# Mutations in a minibinder against a UBP-type domain-containing protein

The target is a UBP-type domain-containing protein.

Target sequence: MAFKVKECEHLNNVTEVGVIEKAECSDCVEMGSNWVHLRKCVDCGYIGCCDSSVNKHATKHFQSKGHPVIVSAEEGENWAWCYNDEIFKRL

Starting binder sequence: GVARILIRAINAKSFNEMKRLIRELVKLYSEKKDKEIMNVLLRIFPHKSQAPRIAKRIVKYLRALKKEKSEDDKEEIIEQIGNLIMALKYL

Here is the predicted structure of the unmutated complex.
Amino acid sequence: MAFKVKECEHLNNVTEVGVIEKAECSDCVEMGSNWVHLRKCVDCGYIGCCDSSVNKHATKHFQSKGHPVIVSAEEGENWAWCYNDEIFKRL
Amino acid sequence: GVARILIRAINAKSFNEMKRLIRELVKLYSEKKDKEIMNVLLRIFPHKSQAPRIAKRIVKYLRALKKEKSEDDKEEIIEQIGNLIMALKYL
Repeated sequence: MAFKVKECEHLNNVTEVGVIEKAECSDCVEMGSNWVHLRKCVDCGYIGCCDSSVNKHATKHFQSKGHPVIVSAEEGENWAWCYNDEIFKRL
Repeated sequence: GVARILIRAINAKSFNEMKRLIRELVKLYSEKKDKEIMNVLLRIFPHKSQAPRIAKRIVKYLRALKKEKSEDDKEEIIEQIGNLIMALKYL
């Protein structure tokens, strides 16, 4: 069977990162922990720490809420990730 | 060897340089290198929760790239390998 690149409908409407108003992981702040980088859930705007961070709150948010798409909340980083389809989109 | 080129691709300064290094990597690639490639990726990204699945997809895509005849389809596979490396780096 010929190899085919998978398309992702969850990412179709994600064309830019948008405005990031708050630069913190609130769950890390609540528990007195630190983060490396921040991610934003496209569905609800939740901001959580990345997979390089000890707590991995962005991934935990996906696991609990099922919201499939994050974007980077770091300045100058323009990308999205779909957890469901495991596709990285450069914006 | 494959490990050295893969490490250089991971550390590439641009996406175009990463793609160039992926083209060099596939010239040395064979299925006998699968375990070596997996080990490098998991050693570099030991704390990324998606790393095992993403690394398996990189290997699957390298196999497909090695067999592909169409230059347009080769370029698409190279692009997707690059996106998976970016996912390992940024998630």

All structures and binding effects described here are computed rather than measured, so experiments might show something different.

## R57N

Binder R57, in helix 4, lies against target E86 and hydrogen-bonds to its backbone. On mutation to asparagine, predicted binding improves, and this design becomes the parent sequence.

N57 forms a hydrogen bond with E86 too. A short, neutral amide may satisfy this site with less flexibility to lose than a long arginine.

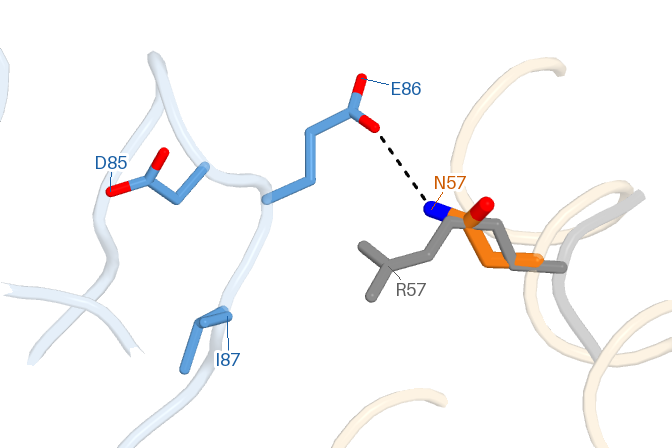
R57N beside target D85, E86 and I87, with the old side chain in gray, the new one in orange and target residues in blue. Throughout, dashed lines are the polar contacts of just the one model drawn; some don't hold up in repeat predictions, and the text doesn't count them.

## Y61L + N83L

Binder Y61, in helix 4, contacts target F3, while N83, in helix 5, rests on target F88 and hydrogen-bonds to target R90. Computationally, the double mutant binds more favorably than the parent sequence, and both mutations are carried forward.

L61 still meets F3, L83 lies against F88 and R90, and binder M86 also reaches R90. The binder loses the contacts of A64 with F3 and Q80 with target V5, along with the salt bridge from E79 to R90. Nonpolar packing around F88 and the arginine's aliphatic stem may outweigh these losses, although neither mutation is tested alone.

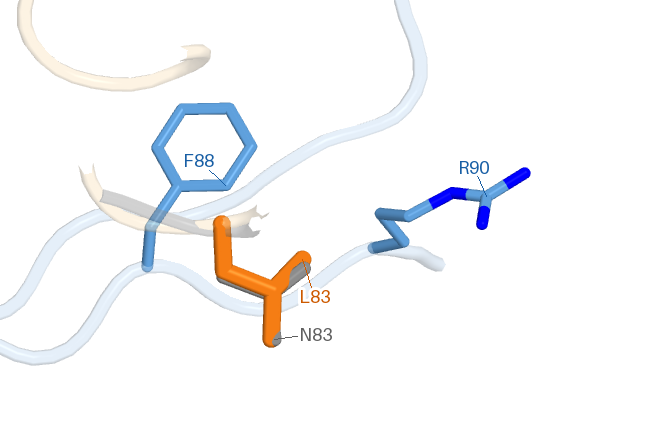
N83L with target F88 and R90.

## E68M + Q80W + L83F

Binder loop residue E68 grazes target A2 and F3, Q80 in helix 5 grazes target F3 and V5, and L83 sits against target F88 and R90. With these mutations, the modelled association deteriorates sharply, and the parent sequence stays.

The binder can no longer be placed reliably on the target. Larger aromatic rings on the same face of helix 5 may crowd the interface, but no single mutation can be blamed.

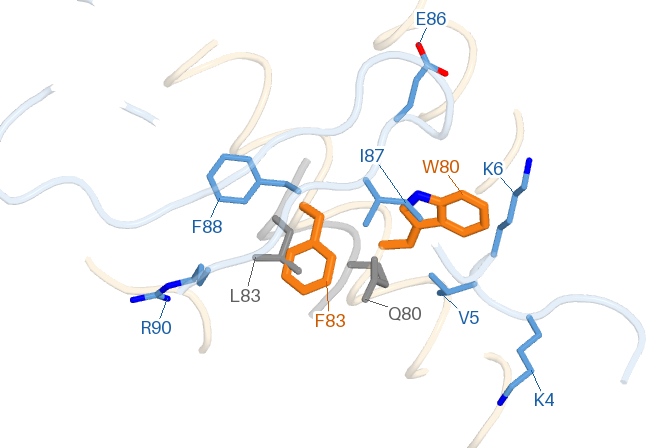
Q80W and L83F with target residues including V5, E86, F88 and R90.

## Q50N

Binder Q50, in helix 4, leans on target Y83. Predicted binding is essentially unaffected by Q50N, which is not kept.

N50 hydrogen-bonds to target D51 and T59. Binder K48, S49 and L84 also gain packing against target S52, K56 and W81, respectively. The new hydrogen bonds may only repay the cost of removing water from polar groups and leaving Y83.

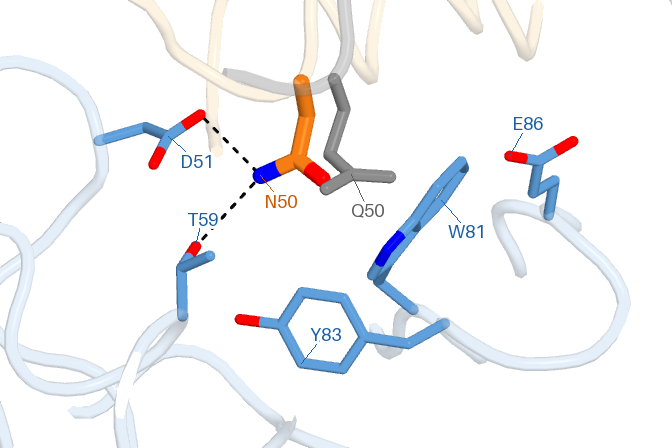
Q50N with target D51, T59, W81, Y83 and E86.

## Q80H

Binder Q80 has only glancing contact with target F3 and V5. In the computation, the binder carrying Q80H binds less favorably than the parent sequence, so glutamine remains.

H80 settles against V5, and binder A64 regains contact with F3. These added contacts do not explain the decline.

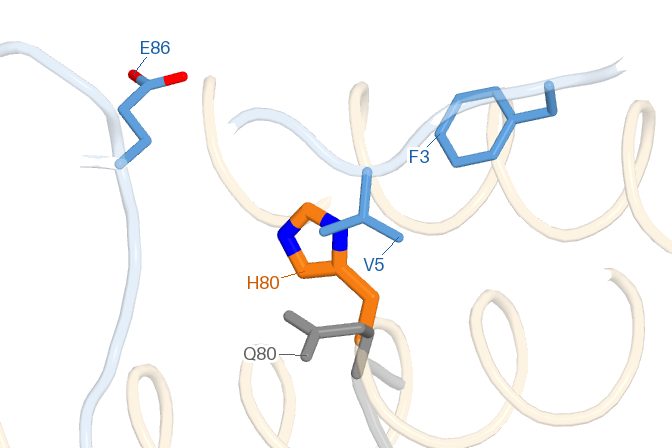
Q80H with target F3, V5 and E86.

## Q50K + A87W + Y90R

Binder Q50 contacts target Y83, and A87, in helix 5, nestles against target W81 and F88. Binder Y90 lies on target E77, W79 and F88, and its backbone hydrogen-bonds to target R39. With these mutations, the predicted association becomes far weaker, and none is retained.

No dependable bound arrangement emerges. Tryptophan may be too large for the alanine's site, and arginine may be a poor substitute for a ring among aromatic residues, but the effects cannot be separated.

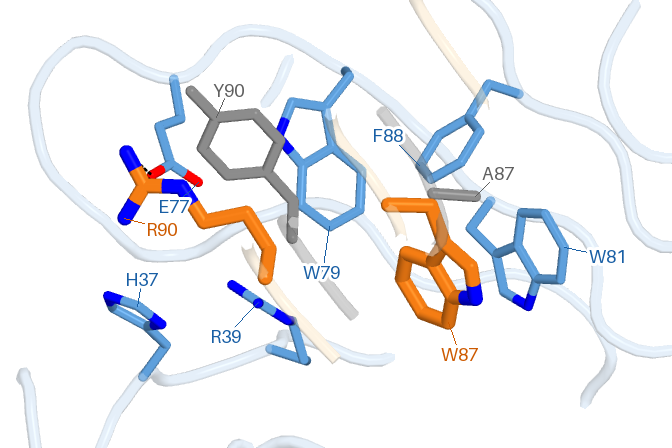
Y90R and A87W with target H37, R39, E77, W79, W81 and F88.

## K35E + L83N

Binder K35, in helix 3, has no persistent target contact, whereas L83, here returned to asparagine, touches target F88 and R90. Predicted binding suffers, and the parent sequence is unchanged.

N83 hydrogen-bonds to R90 without packing against F88. Binder E79 recovers its salt bridge to R90, while M86 loses contact with that arginine. The lost nonpolar packing is a plausible cause, in keeping with the earlier gain from Y61L + N83L, although K35E may contribute.

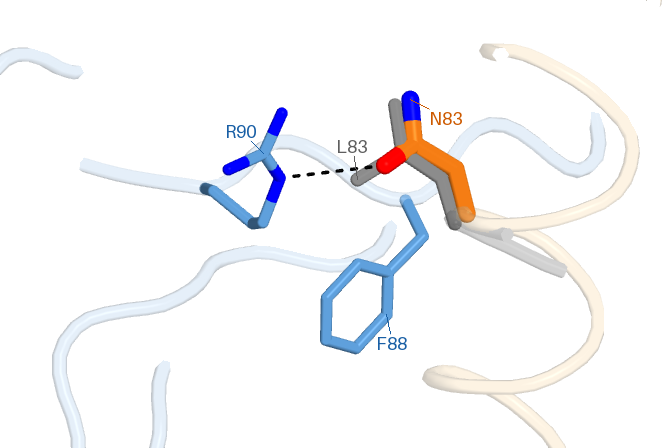
L83N with target F88 and R90.

## D73Y + I77S + Q80N

In binder helix 5, I77 rests against target F3, D73 skims the same ring, and Q80 skims both F3 and V5. Computationally, this design binds less well than the parent sequence and is set aside.

S77 has no lasting contact, and Y73 and N80 only brush F3 and V5, respectively. Binder S49 loses a hydrogen bond to target D51, and M86 leaves target R90. A small polar serine probably covers F3 less well than isoleucine, though its share of the loss is unknown.

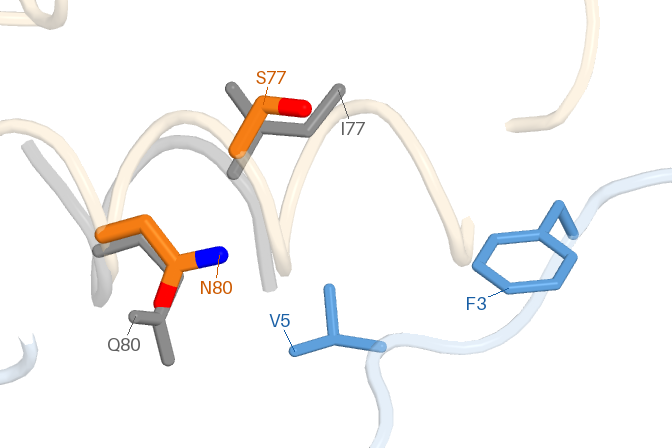
Q80N and I77S with target F3 and V5.

## F15D

Binder F15, in helix 2, lies against target R90. With F15D, the modelled association seems to hold, and the parent sequence is retained.

D15 forms a salt bridge with R90, while binder M86 loses its contact there. Arginine offers both a charge and a packing surface, and exchanging one interaction for the other appears roughly neutral.

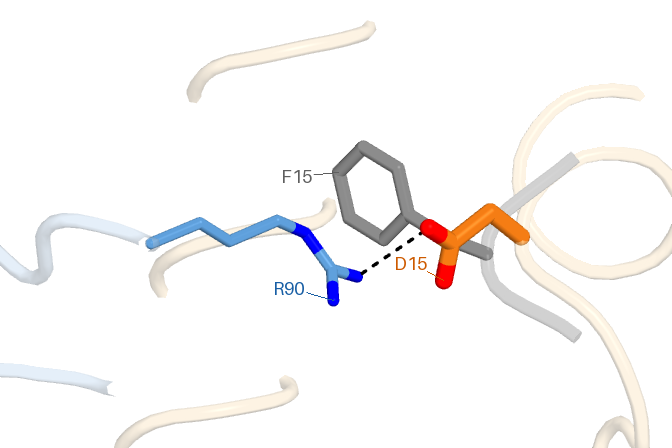
F15D with target R90.

## K48I + E68R + A87Q

Binder loop residue K48 contacts target D51 and hydrogen-bonds to target S52. Binder E68 brushes target A2 and F3, and A87 sits against target W81 and F88. Predicted binding suffers severely, and the mutations are dropped.

The model finds no trustworthy placement for the binder. Glutamine may overfill the aromatic site, and an isoleucine side chain cannot hydrogen-bond to S52, so more than one cause is possible.

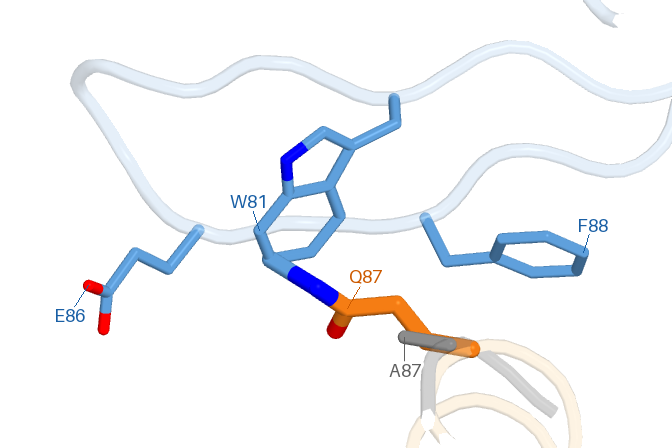
A87Q with target W81, E86 and F88.

## A9I + S70D

Neither binder A9, in helix 1, nor S70, in a loop, makes sustained contact with the target. The double mutant is computed to bind comparably to the parent sequence and is not adopted.

I9 and D70 also stay out of the interface, which probably accounts for the lack of effect.

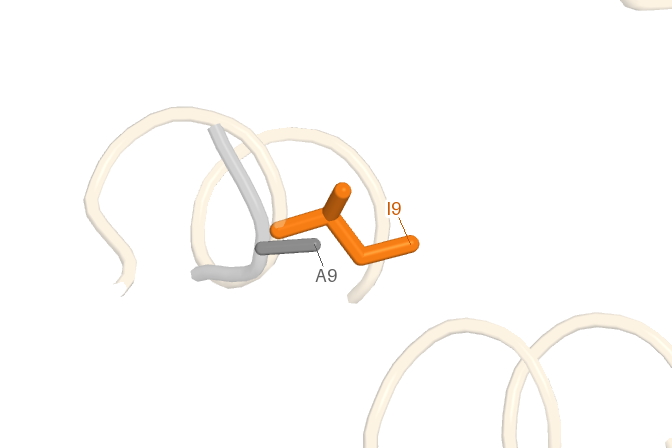
A9I, with no target residue close enough to be drawn.

## E68A + Q80Y

Binder E68 lightly touches target A2 and F3, as Q80 does target F3 and V5. With this pair, the predicted association deteriorates, and the parent sequence stands.

A68 makes no stable contact. Y80 lies against F3 and V5 and hydrogen-bonds to the backbone of target E86, while binder M86 loses target R90. As with Q80H, a ring at this position adds contacts without improving the prediction, and the cause is unclear.

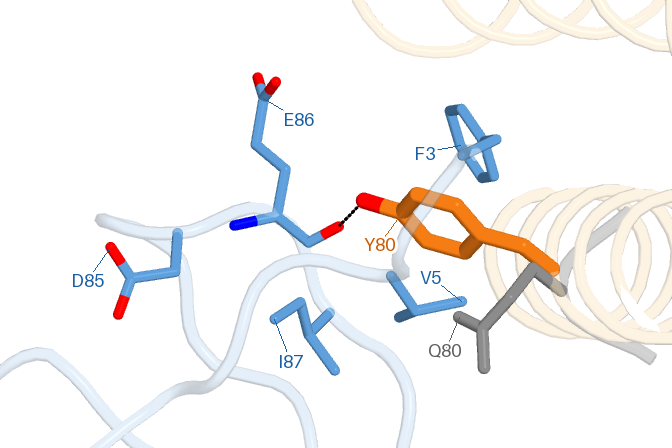
Q80Y with target F3, V5, D85, E86 and I87.

## S49K + D73M + L91V

Binder loop residue S49 hydrogen-bonds to target D51 through its backbone and side chain, and D73 grazes target F3. The binder's terminal L91 rests on target W79 and W81 and shares a backbone hydrogen bond with D51. Computationally, this design compares unfavorably with the parent sequence and is discarded.

K49 lies against target K56 instead of bonding to D51, and binder Q50 leaves target Y83. M73 contacts F3, and V91 keeps the leucine's interactions while adding target F88. The lost bonds to D51 may matter most, but S49K is not tested alone.

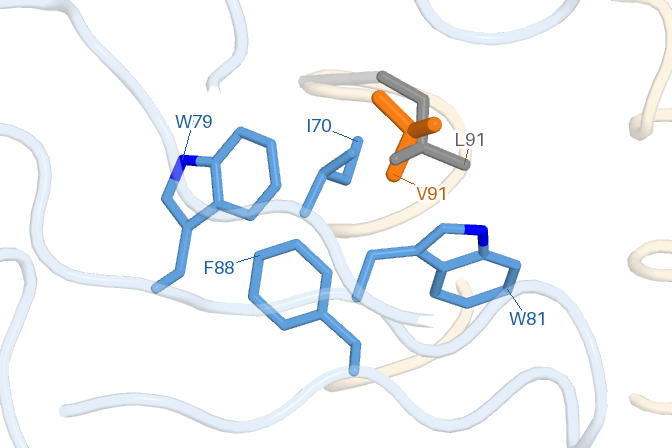
L91V with target I70, W79, W81 and F88.

## K33D + H47E + L83D

Binder K33, in helix 3, has no regular target partner. The backbone of binder loop residue H47 hydrogen-bonds to target K56, and L83 contacts target F88 and R90. Predicted binding is about the same, and the parent sequence stays.

E47 keeps the backbone bond and adds packing and a hydrogen bond with target S52. D83 touches F88 and, like binder E79, forms a salt bridge with R90, which M86 no longer reaches. Unlike asparagine in K35E + L83N, aspartate pairs with the charge and retains F88, which may compensate for losing leucine. H47E could also be offsetting a loss.

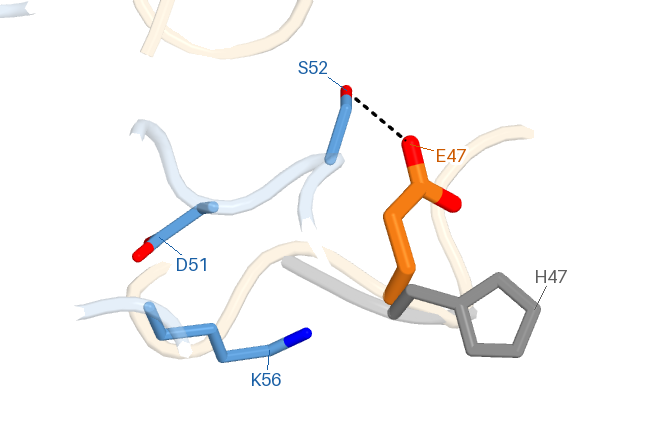
H47E with target D51, S52 and K56.

## A87R

The methyl group of binder A87 meets the target strand residues W81 and F88. With A87R, the modelled association deteriorates drastically, and alanine is kept.

No reliable complex is predicted. Here the effect belongs to position 87 alone, probably because a long, charged side chain cannot fit where helix 5 closely approaches the aromatic rings. Crowding could likewise explain the designs containing A87W and A87Q.

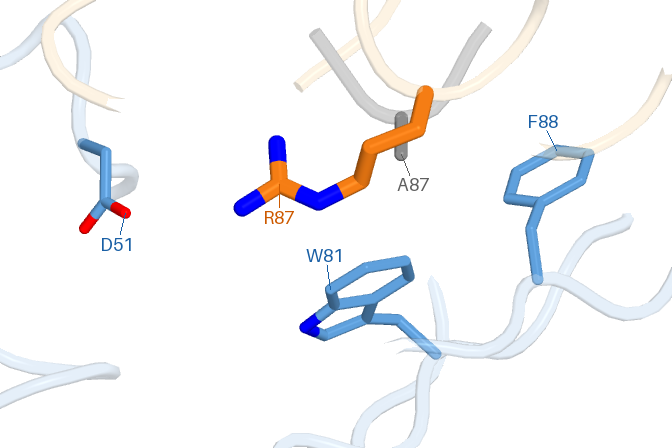
A87R with target D51, W81 and F88.

## P46K + K60E + G82A

Binder P46 in a loop, K60 in helix 4 and G82 in helix 5 all lack persistent target contacts. Computationally, the triple mutant binds more favorably than the parent sequence and replaces it.

The new residues do not engage the target either, and binder S49 loses its side-chain hydrogen bond to target D51, so the contacts do not explain the gain. Alanine favors helices more than glycine does, and altered loop flexibility or surface charge might help, but these explanations are untested.

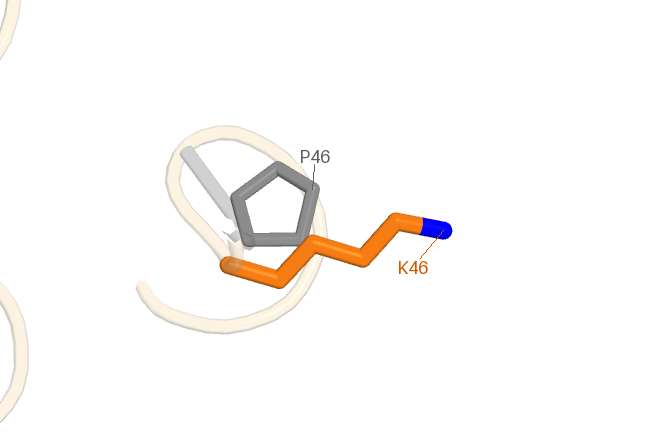
P46K, with no target residue near enough to be drawn.

## N57R + A87V + L91V

Binder N57 hydrogen-bonds to target E86, and A87 contacts target W81 and F88. Binder L91 lies on target W79 and W81, with a backbone bond to target D51. With these mutations, the predicted association weakens greatly, and none is carried forward.

The binder's position on the target becomes uncertain. Even valine, which is branched and less suited to helices, may be too bulky at position 87. However, N57R undoes an earlier gain and L91V may also contribute.

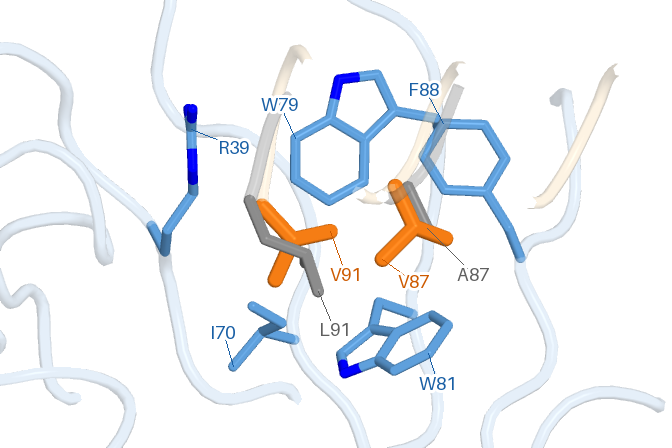
L91V and A87V with target R39, I70, W79, W81 and F88.

## P46K + R57N + K60E + Y61L + G82A + N83L

The best design overall combines these mutations. It is predicted to bind far better than the starting binder, and its interface is modelled with confidence.

Final binder sequence: GVARILIRAINAKSFNEMKRLIRELVKLYSEKKDKEIMNVLLRIFKHKSQAPRIAKNIVELLRALKKEKSEDDKEEIIEQIALLIMALKYL

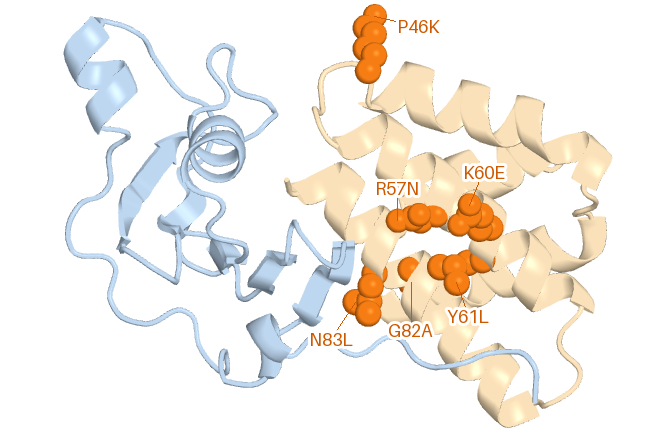
The whole final complex, with the target in pale blue, the binder in pale orange and side chains that differ from the start as orange spheres.

The predictions favor a binder that covers target W79, W81 and F88 with closely fitting, largely nonpolar side chains, here I54, L83, L84, M86, A87, Y90 and L91. Alanine is the clear preference at binder position 87: every design with a larger residue there fares far worse, although only arginine is tested alone. Position 83 appears to benefit from engaging both target F88 and R90, as leucine does, with aspartate tolerated in one combination. Binder position 15 can meet R90 with either a ring or an acid.

Around this core, the predictions favor asparagine over arginine at binder position 57, beside the salt bridge from R53 to target E86. The best design also covers target F3 with aliphatic L61 and I77, and keeps hydrogen bonds from binder residues 47–49 and 91 to the target loop bearing D51, S52 and K56. The predictions argue against bulk at binder position 87 and rings at position 80 and, less certainly, against serine at 77 or lysine at 49.